# Fitting a helical minibinder to a plant AIG2-like protein

The surface covered by the binder was a patch of strands and adjoining loops on a gamma-glutamylcyclotransferase AIG2-like domain-containing protein from seed plants. It offered aromatic and aliphatic side chains for packing, arginines for ion pairing and backbone groups for hydrogen bonding. All structures and outcomes described here were computed, and none came from a measurement of affinity.

Target sequence: MGIPLKNEESSSASISASSPVNHSSYHANASANGNSNSSNGVDSSHSSSGAPSHIFLYGDSRPDAPSNTQNLPGLQNKRAWLLGSRLYSFSTGGVRRAAVKLEESGHAVLGYAVSTNDSMGITRLLDEFERREYLPDLYERDIVEVISERGERLQSYIYHRPDVNPSNLIPTGDWLRQ

Starting binder, 65 residues: MSPEQRTIYRLARKGARKAKALGLSPLAMFDEVEDAFLAEHPKVPATSSLTPRILKVLIELAEQQ

Modelled complex:
């Protein structure tokens, strides 16, 4: 029994370049959580191989979250951890939201590395979750390494906030265990 | 080595043996190891700082498999 989605994994190298309508994430932070980030993905409109094929979801859009009203068809979800990070809340417009702060040595955040092999591609996933939860005006996008329950080290997009309020810490690092 | 770290190693090794018998990575046992640790150390809060301590040992054991 369980709400967690299958641990089936898919390595997708196909990247669509259809997301330039959002502000660029030239803000590449290579020192996050002690994982090395690849910064070769500075919002080039050329096709770029080697860009992440996963998004790390850690808030209301987690596959196992009760608030998650729809899963896109064809997603593969891997339960995973982002080391060197802490989880916070913040509120805007009366809506309480999850935020990761990077570069928090000795801490970790639980989430899901999510990917797809379908024609949707990573760009469609980014567009969807930027609309649903990780609003571009509220979050910075970066690339991190997460580690899955199967021991895989996965390059993943992450939505994070550099400024957080320490009084809004989620001590468990798990949005569903507040 | 601290008492907490000794407990983590013992519980993680037990979890890793179970994982091996099931054909799973030791990392699949994280929840079971964390729950057992907290049951033995009820004054330790479930915090994100405990997570990397347990993960570090499980990763080490996975590399030995």

In the starting model, the binder's Leu27, Phe30, Leu55 and Ile59 covered the target's strand residues Trp81, Leu83 and Ile147. The binder's Asp31 and Glu34, on its second helix, formed salt bridges with the target's Arg79 and Arg177. On its third helix, Ser48 hydrogen-bonded to the target's His107 and Pro171, while Pro52 rested on the target's Gly106, His107 and Ala108.

Each step mutated the template, meaning the best binder found up to that point, and was judged against it.

## Step 1: Leu55→Met

With Leu55→Met, the predicted association of the binder with the target deteriorated sharply. Leucine had packed from the third helix against the target's Trp81 and Leu83. The longer, more flexible methionine kept these partners and reached Ile147 too, but the pose shifted and the binder's Leu27 lost its own contact with Ile147. The extra reach may have come at a neighbor's expense. The starting design remained the template.

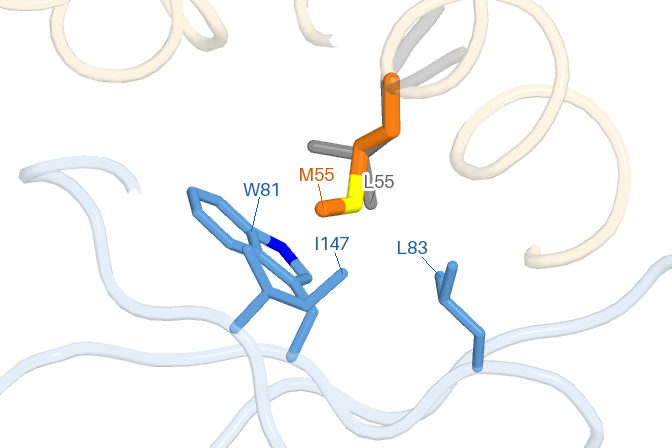
Leu55→Met, with the old side chain in gray, the new one in orange and the target's Trp81, Leu83 and Ile147 in blue. Throughout, dashed lines are the polar contacts of just the one model drawn; some don't hold up in repeat predictions, and the text doesn't count them.

## Step 2: Phe30→Tyr/Ser49→Ala

Per the model, binding after Phe30→Tyr/Ser49→Ala moved far upward. Tyrosine lay against the target's Trp81 as phenylalanine had, and alanine, like serine, only grazed the target's Gly106 and His107. These unchanged contacts did not explain the gain. Tyrosine adds a hydroxyl to the ring and alanine generally favors a helix more than serine does, but neither mutation was tested alone. Both entered the template.

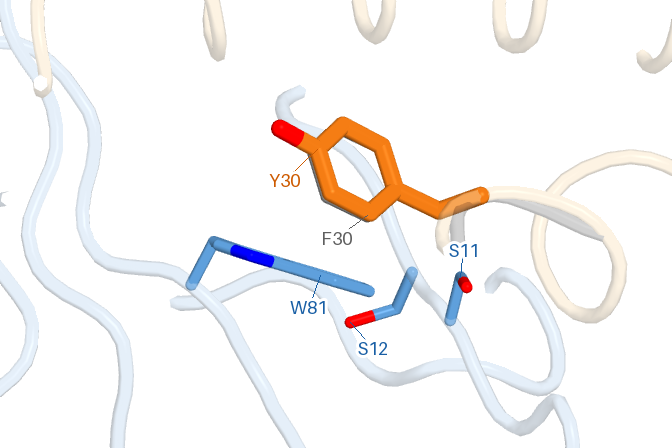
Phe30→Tyr near the target's Trp81, with the old binder laid onto the new pose.

## Step 3: Leu55→Trp

Leu55→Trp was tried, and modelled binding dropped steeply. In this template leucine packed only on the target's Trp81, whereas tryptophan also spread over Leu83 and Ile147. The binder shifted: its Ser25 left the target's Arg150, its Leu27 left Ile147 and Glu149, and its Asp31 came close to the like-charged Glu149. The binder's Thr51 gained contact with Trp81, but the bulky indole seemed to disrupt more than it added. Leucine was retained.

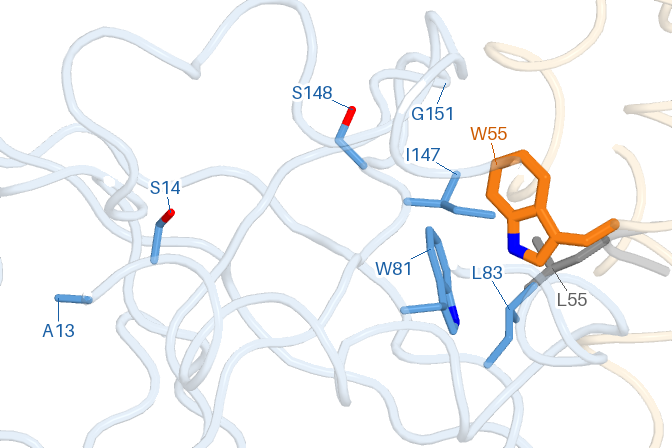
Leu55→Trp among the target's Trp81, Leu83 and Ile147.

## Step 4: Ser48→Val/Leu55→Pro

With Ser48→Val/Leu55→Pro applied, predicted binding was greatly reduced. Serine had hydrogen-bonded to the target's His107 and to the backbone of Ala108 and Pro171; valine, which has no hydroxyl, made no lasting contact. Proline still touched the target's Trp81, though it tends to distort the middle of a helix. In the shifted pose, the binder's Thr47 and Ile59 picked up the target's Thr172 and Leu83, respectively. Either mutation could have done the damage, and neither was kept.

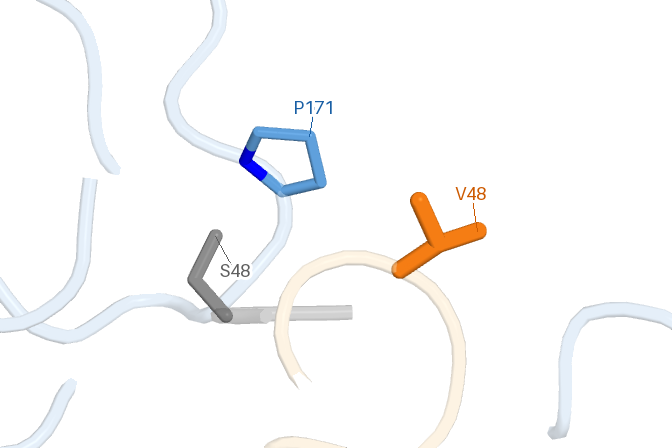
Ser48→Val beside the target's Pro171, with the old binder laid onto the new pose.

## Step 5: Asp31→Phe/Leu55→Gly

With Asp31→Phe/Leu55→Gly, the computed association deteriorated severely. The model could no longer place the binder with confidence. Phenylalanine removed the charge that had paired with the target's Arg79, and glycine removed the side chain that had packed on Trp81. The cost of losing the salt bridge could not be separated from that of losing the packing, and the pair was discarded.

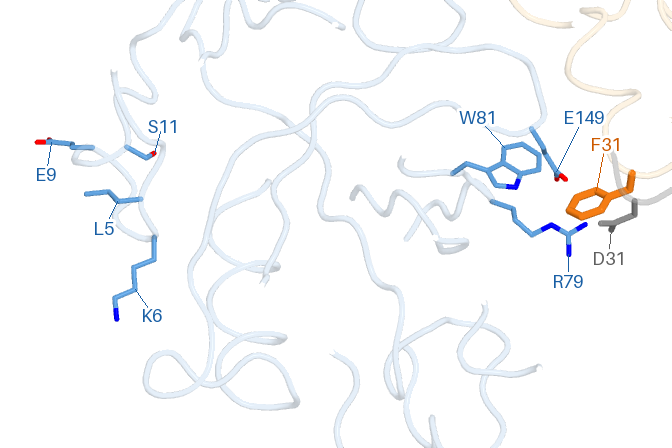
Asp31→Phe near the target's Arg79, Trp81 and Glu149.

## Step 6: Glu63→Lys

Per the model, binding after Glu63→Lys moved neither up nor down to any clear degree. In the template, this glutamate near the end of the third helix formed a salt bridge with the target's Arg153, while lysine found no stable partner. That the charge could be reversed suggested a minor role for this pair, as is common for solvent-exposed salt bridges. The template kept glutamate.

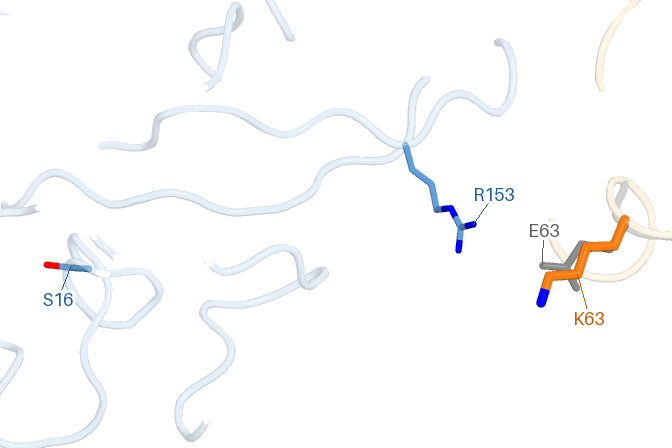
Glu63→Lys near the target's Arg153 and Ser16.

## Step 7: Ala49→Gln

Ala49→Gln was tried, and predicted binding dropped. Alanine had only brushed the target's Gly106 and His107. Glutamine packed against His107, but the binder's nearby Thr47 lost contact with the target's Pro171. A longer side chain may have disturbed the seating of the start of the third helix. Alanine stayed.

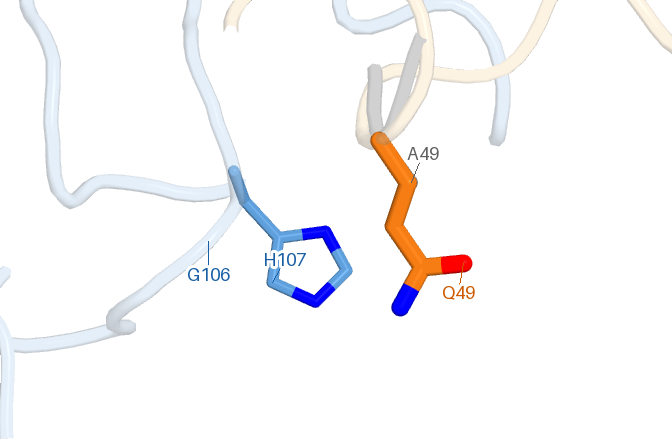
Ala49→Gln beside the target's Gly106 and His107.

## Step 8: Ile59→Met

With Ile59→Met applied, binding was presumably maintained, the prediction being about the same. Methionine took over isoleucine's packing on the target's Ile147, although the pose shifted and the binder's Leu27 lost touch with that residue. The site apparently accepted either a branched or an unbranched hydrophobic chain of this size. The template was unchanged.

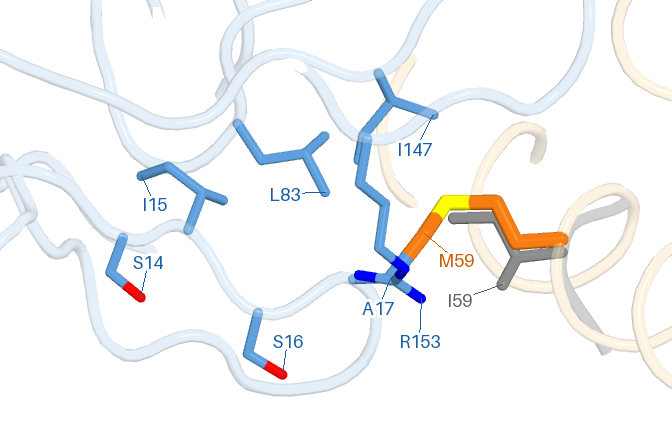
Ile59→Met near the target's Leu83, Ile147 and Arg153.

## Step 9: Met29→Phe

With Met29→Phe, the predicted association improved. Neither side chain at this position in the second helix made a persistent contact with the target, so direct contacts offered no explanation. The pose did shift, and the ring may have acted indirectly through the packing of the binder's own helices. Phe29 joined Tyr30 and Ala49 in the template.

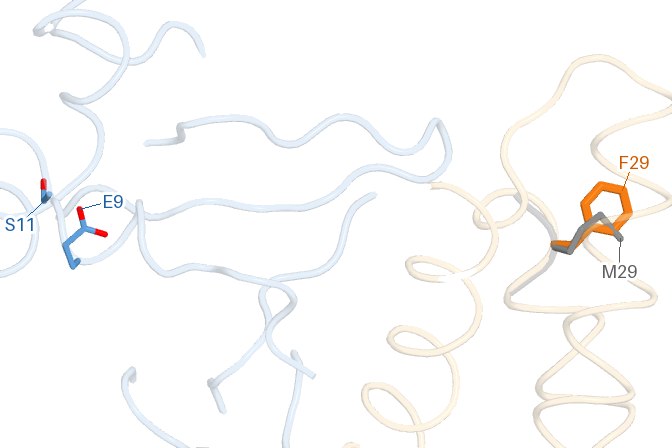
Met29→Phe, with the target's Glu9 and Ser11 drawn nearby.

## Step 10: Pro3→Ala

Per the model, binding after Pro3→Ala stayed roughly level with the template. The position lay at the start of the first helix, where neither residue engaged the target. The pose moved, but a site away from the interface appeared to matter little. The mutation was not carried forward.

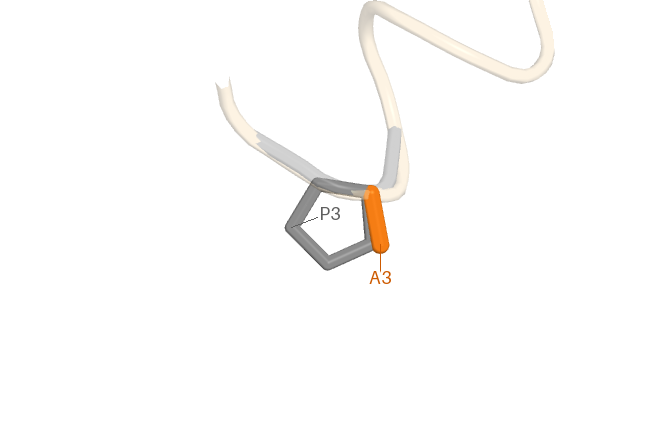
Pro3→Ala, with the old binder laid onto the new pose and no target residue close enough to be drawn.

## Step 11: Ala49→Tyr

Ala49→Tyr was tried, and binding dropped in the model. Despite its size, tyrosine touched the target's Gly106 and His107 no more firmly than alanine had, and the pose shifted. Taken with the glutamine result, this suggested that the position was best left small, whether the larger alternative was flexible or aromatic. Alanine was again retained.

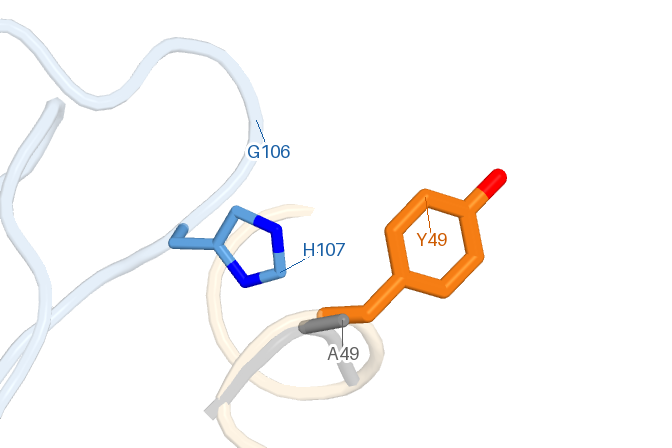
Ala49→Tyr beside the target's Gly106 and His107, with the old binder laid onto the new pose.

## Step 12: Ala46→Pro

With Ala46→Pro applied, predicted binding was essentially maintained. Both residues, in the loop before the third helix, only skimmed the target's Thr172 and Arg177. The pose shifted, but the loop seemed able to accommodate proline's restricted backbone. The template kept alanine.

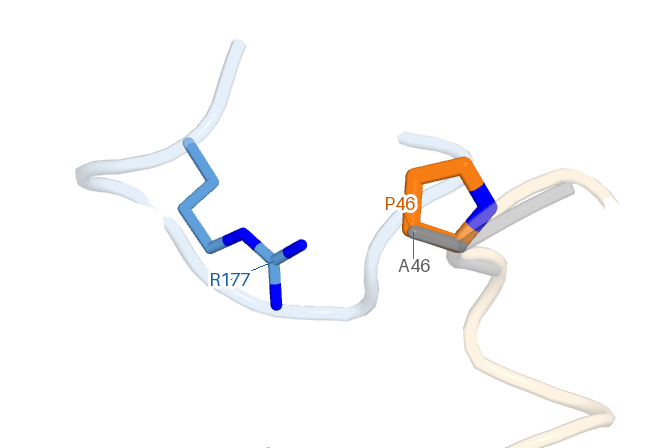
Ala46→Pro near the target's Arg177.

## Step 13: Leu27→Ser/Lys56→Ile

With Leu27→Ser/Lys56→Ile, the modelled association deteriorated. Leucine on the second helix had packed against the target's Trp81, Ile147 and Glu149, and the small, polar serine kept only Glu149. Isoleucine, replacing a lysine with no regular target contact, just reached the target's Leu83, and the binder's Thr51 gained contact with Trp81. Lost hydrophobic cover at position 27 was a plausible cause, though the pairing left this uncertain. Both mutations were dropped.

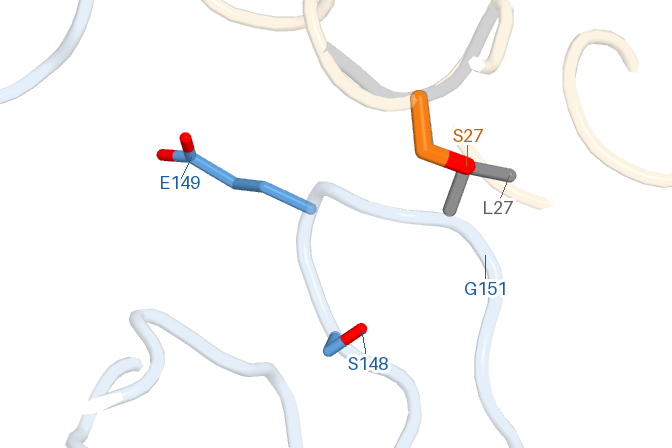
Leu27→Ser near the target's Ser148, Glu149 and Gly151, with the old binder laid onto the new pose.

## Step 14: Tyr30→Met/Ile59→Val

Per the model, binding after Tyr30→Met/Ile59→Val moved far downward. Methionine still packed on the target's Trp81, but without an aromatic ring. Valine, a carbon shorter than isoleucine, gave up firm packing on the target's Ile147 for marginal contact with Ile147 and Arg153. As the pose shifted, the binder's Thr47 and Pro52 lost the target's Pro171 and Ala108, respectively. Either mutation might have loosened the hydrophobic fit, and the template stood.

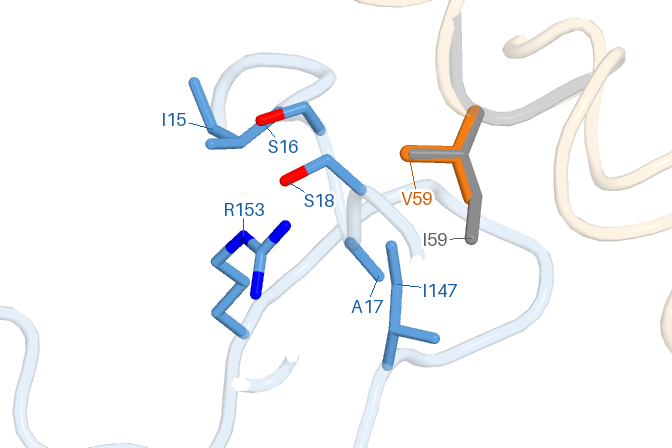
Ile59→Val near the target's Ile147 and Arg153, with the old binder laid onto the new pose.

## Step 15: Leu55→Phe

Leu55→Phe was tried, and predicted binding fell heavily. Leucine had packed on the target's Trp81, but with phenylalanine no reliable pose emerged, so there were no new contacts to interpret. Since methionine and tryptophan had also fared poorly, the site appeared to select for leucine's compact, branched shape and not for hydrophobicity alone. Leucine remained.

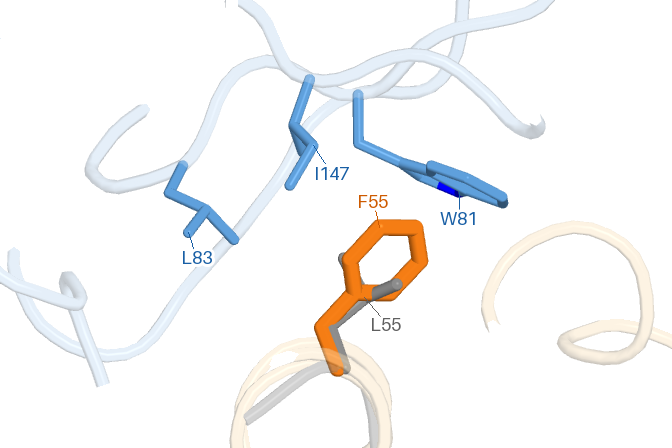
Leu55→Phe near the target's Trp81, Leu83 and Ile147, with the variant laid onto the earlier design's pose.

## Step 16: Ser48→Asn

With Ser48→Asn applied, binding was predicted to be much reduced. Asparagine packed on the target's Pro171 and kept the backbone-to-backbone bond with it, but lost serine's side-chain bond to that residue and the bonds to His107 and Ala108. In the shifted pose, the binder's Thr51 and Pro52 also left Ala108, although its Leu55 gained the target's Leu83. As with valine, the site probably missed a short hydroxyl that let the backbone approach closely. Serine was kept.

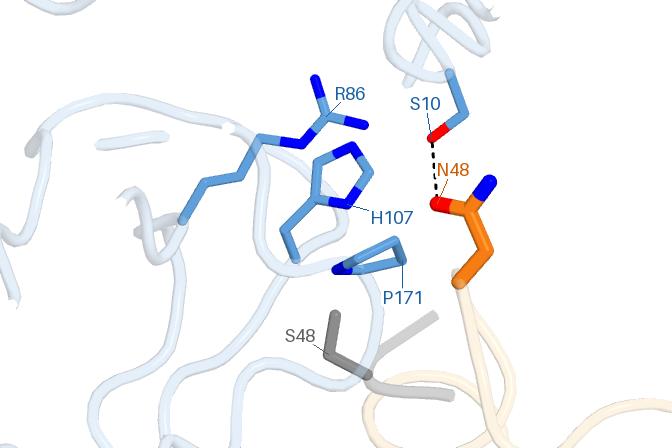
Ser48→Asn among the target's Arg86, His107 and Pro171, with the old binder laid onto the new pose.

## Step 17: Ala46→Gln

With Ala46→Gln, the predicted association held about even. Where alanine had been at the fringe of the target's Thr172 and Arg177, glutamine reached out to hydrogen-bond with Arg177. An exposed hydrogen bond competes with water and restrains a flexible side chain, which may be why it brought no clear gain. The template was unchanged.

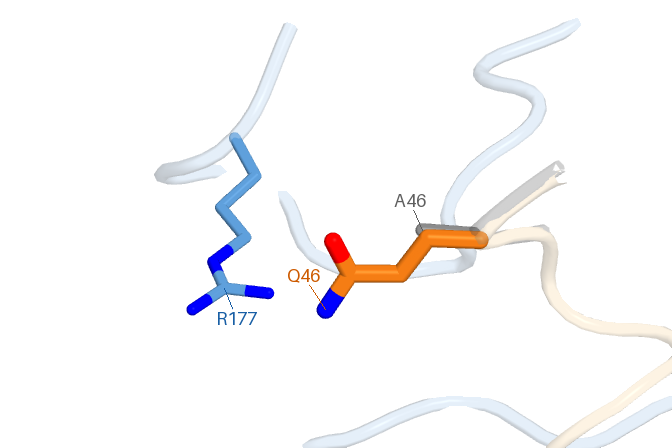
Ala46→Gln beside the target's Arg177.

## Step 18: Pro52→Tyr

Per the model, binding after Pro52→Tyr moved upward. Proline had rested on the target's Gly106, His107 and Ala108; tyrosine gave up Ala108 but extended to Leu83. The binder's Leu55 also gained Leu83 and its Ser48 packed on His107, while its Thr47 and Thr51 lost the target's Pro171 and Ala108, respectively. The ring plausibly joined the His107 region to the hydrophobic patch, and replacing proline may also have eased the helix. The mutation entered the template.

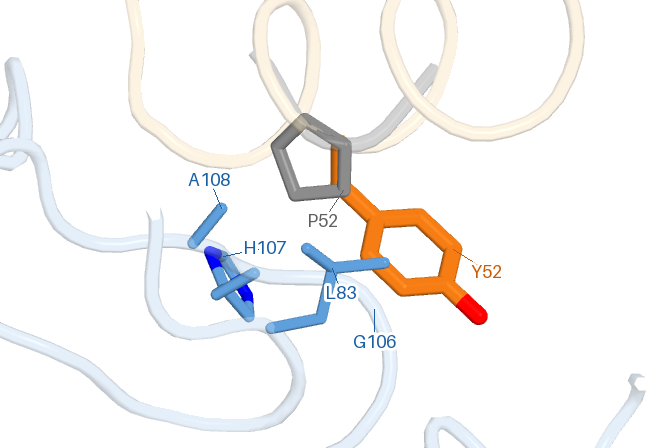
Pro52→Tyr among the target's Leu83, Gly106, His107 and Ala108, with the old binder laid onto the new pose.

## The resulting design

The best design carried Met29→Phe/Phe30→Tyr/Ser49→Ala/Pro52→Tyr. It was predicted to bind far better than the starting design, and its interface was modelled with confidence.

Final binder: MSPEQRTIYRLARKGARKAKALGLSPLAFYDEVEDAFLAEHPKVPATSALTYRILKVLIELAEQQ

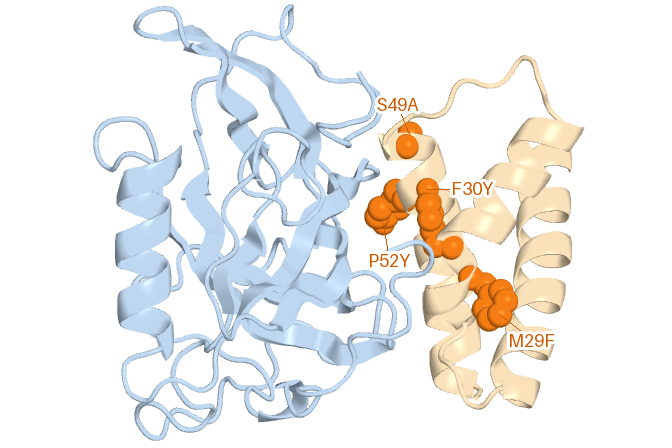
The whole final complex, with the target in pale blue, the binder in pale orange and the side chains that differ from the start as orange spheres.

## What this target wants from a binder

The predictions favored closely fitted hydrophobic cover over the target's Trp81, Leu83 and Ile147. Leucine at binder position 55 outperformed methionine, phenylalanine and tryptophan. Around it, they favored tyrosine at 52 and accepted isoleucine or methionine at 59. Leu27 and Tyr30 completed the cover, although the evidence for each came from paired mutations. Phenylalanine was preferred at 29, apparently for indirect reasons.

Beside the target's His107, Ala108 and Pro171, the predictions favored small residues: serine at binder position 48 for its hydrogen bonds, and alanine at 49. The best design also kept the binder's Ser25 against the target's Arg150, its Ala28 backbone bonded to Glu149, and its Asp31 and Glu34 paired with Arg79 and Arg177, though none of these was tested alone. Binder positions 3, 46 and 63 tolerated the mutations tried.

The changes to avoid, by these predictions, were replacing the binder's Leu55 or Ser48 and enlarging position 49, and probably also shrinking the hydrophobic side chains at 27 and 59. A new contact was no assurance of better predicted binding, particularly when neighboring residues lost their own.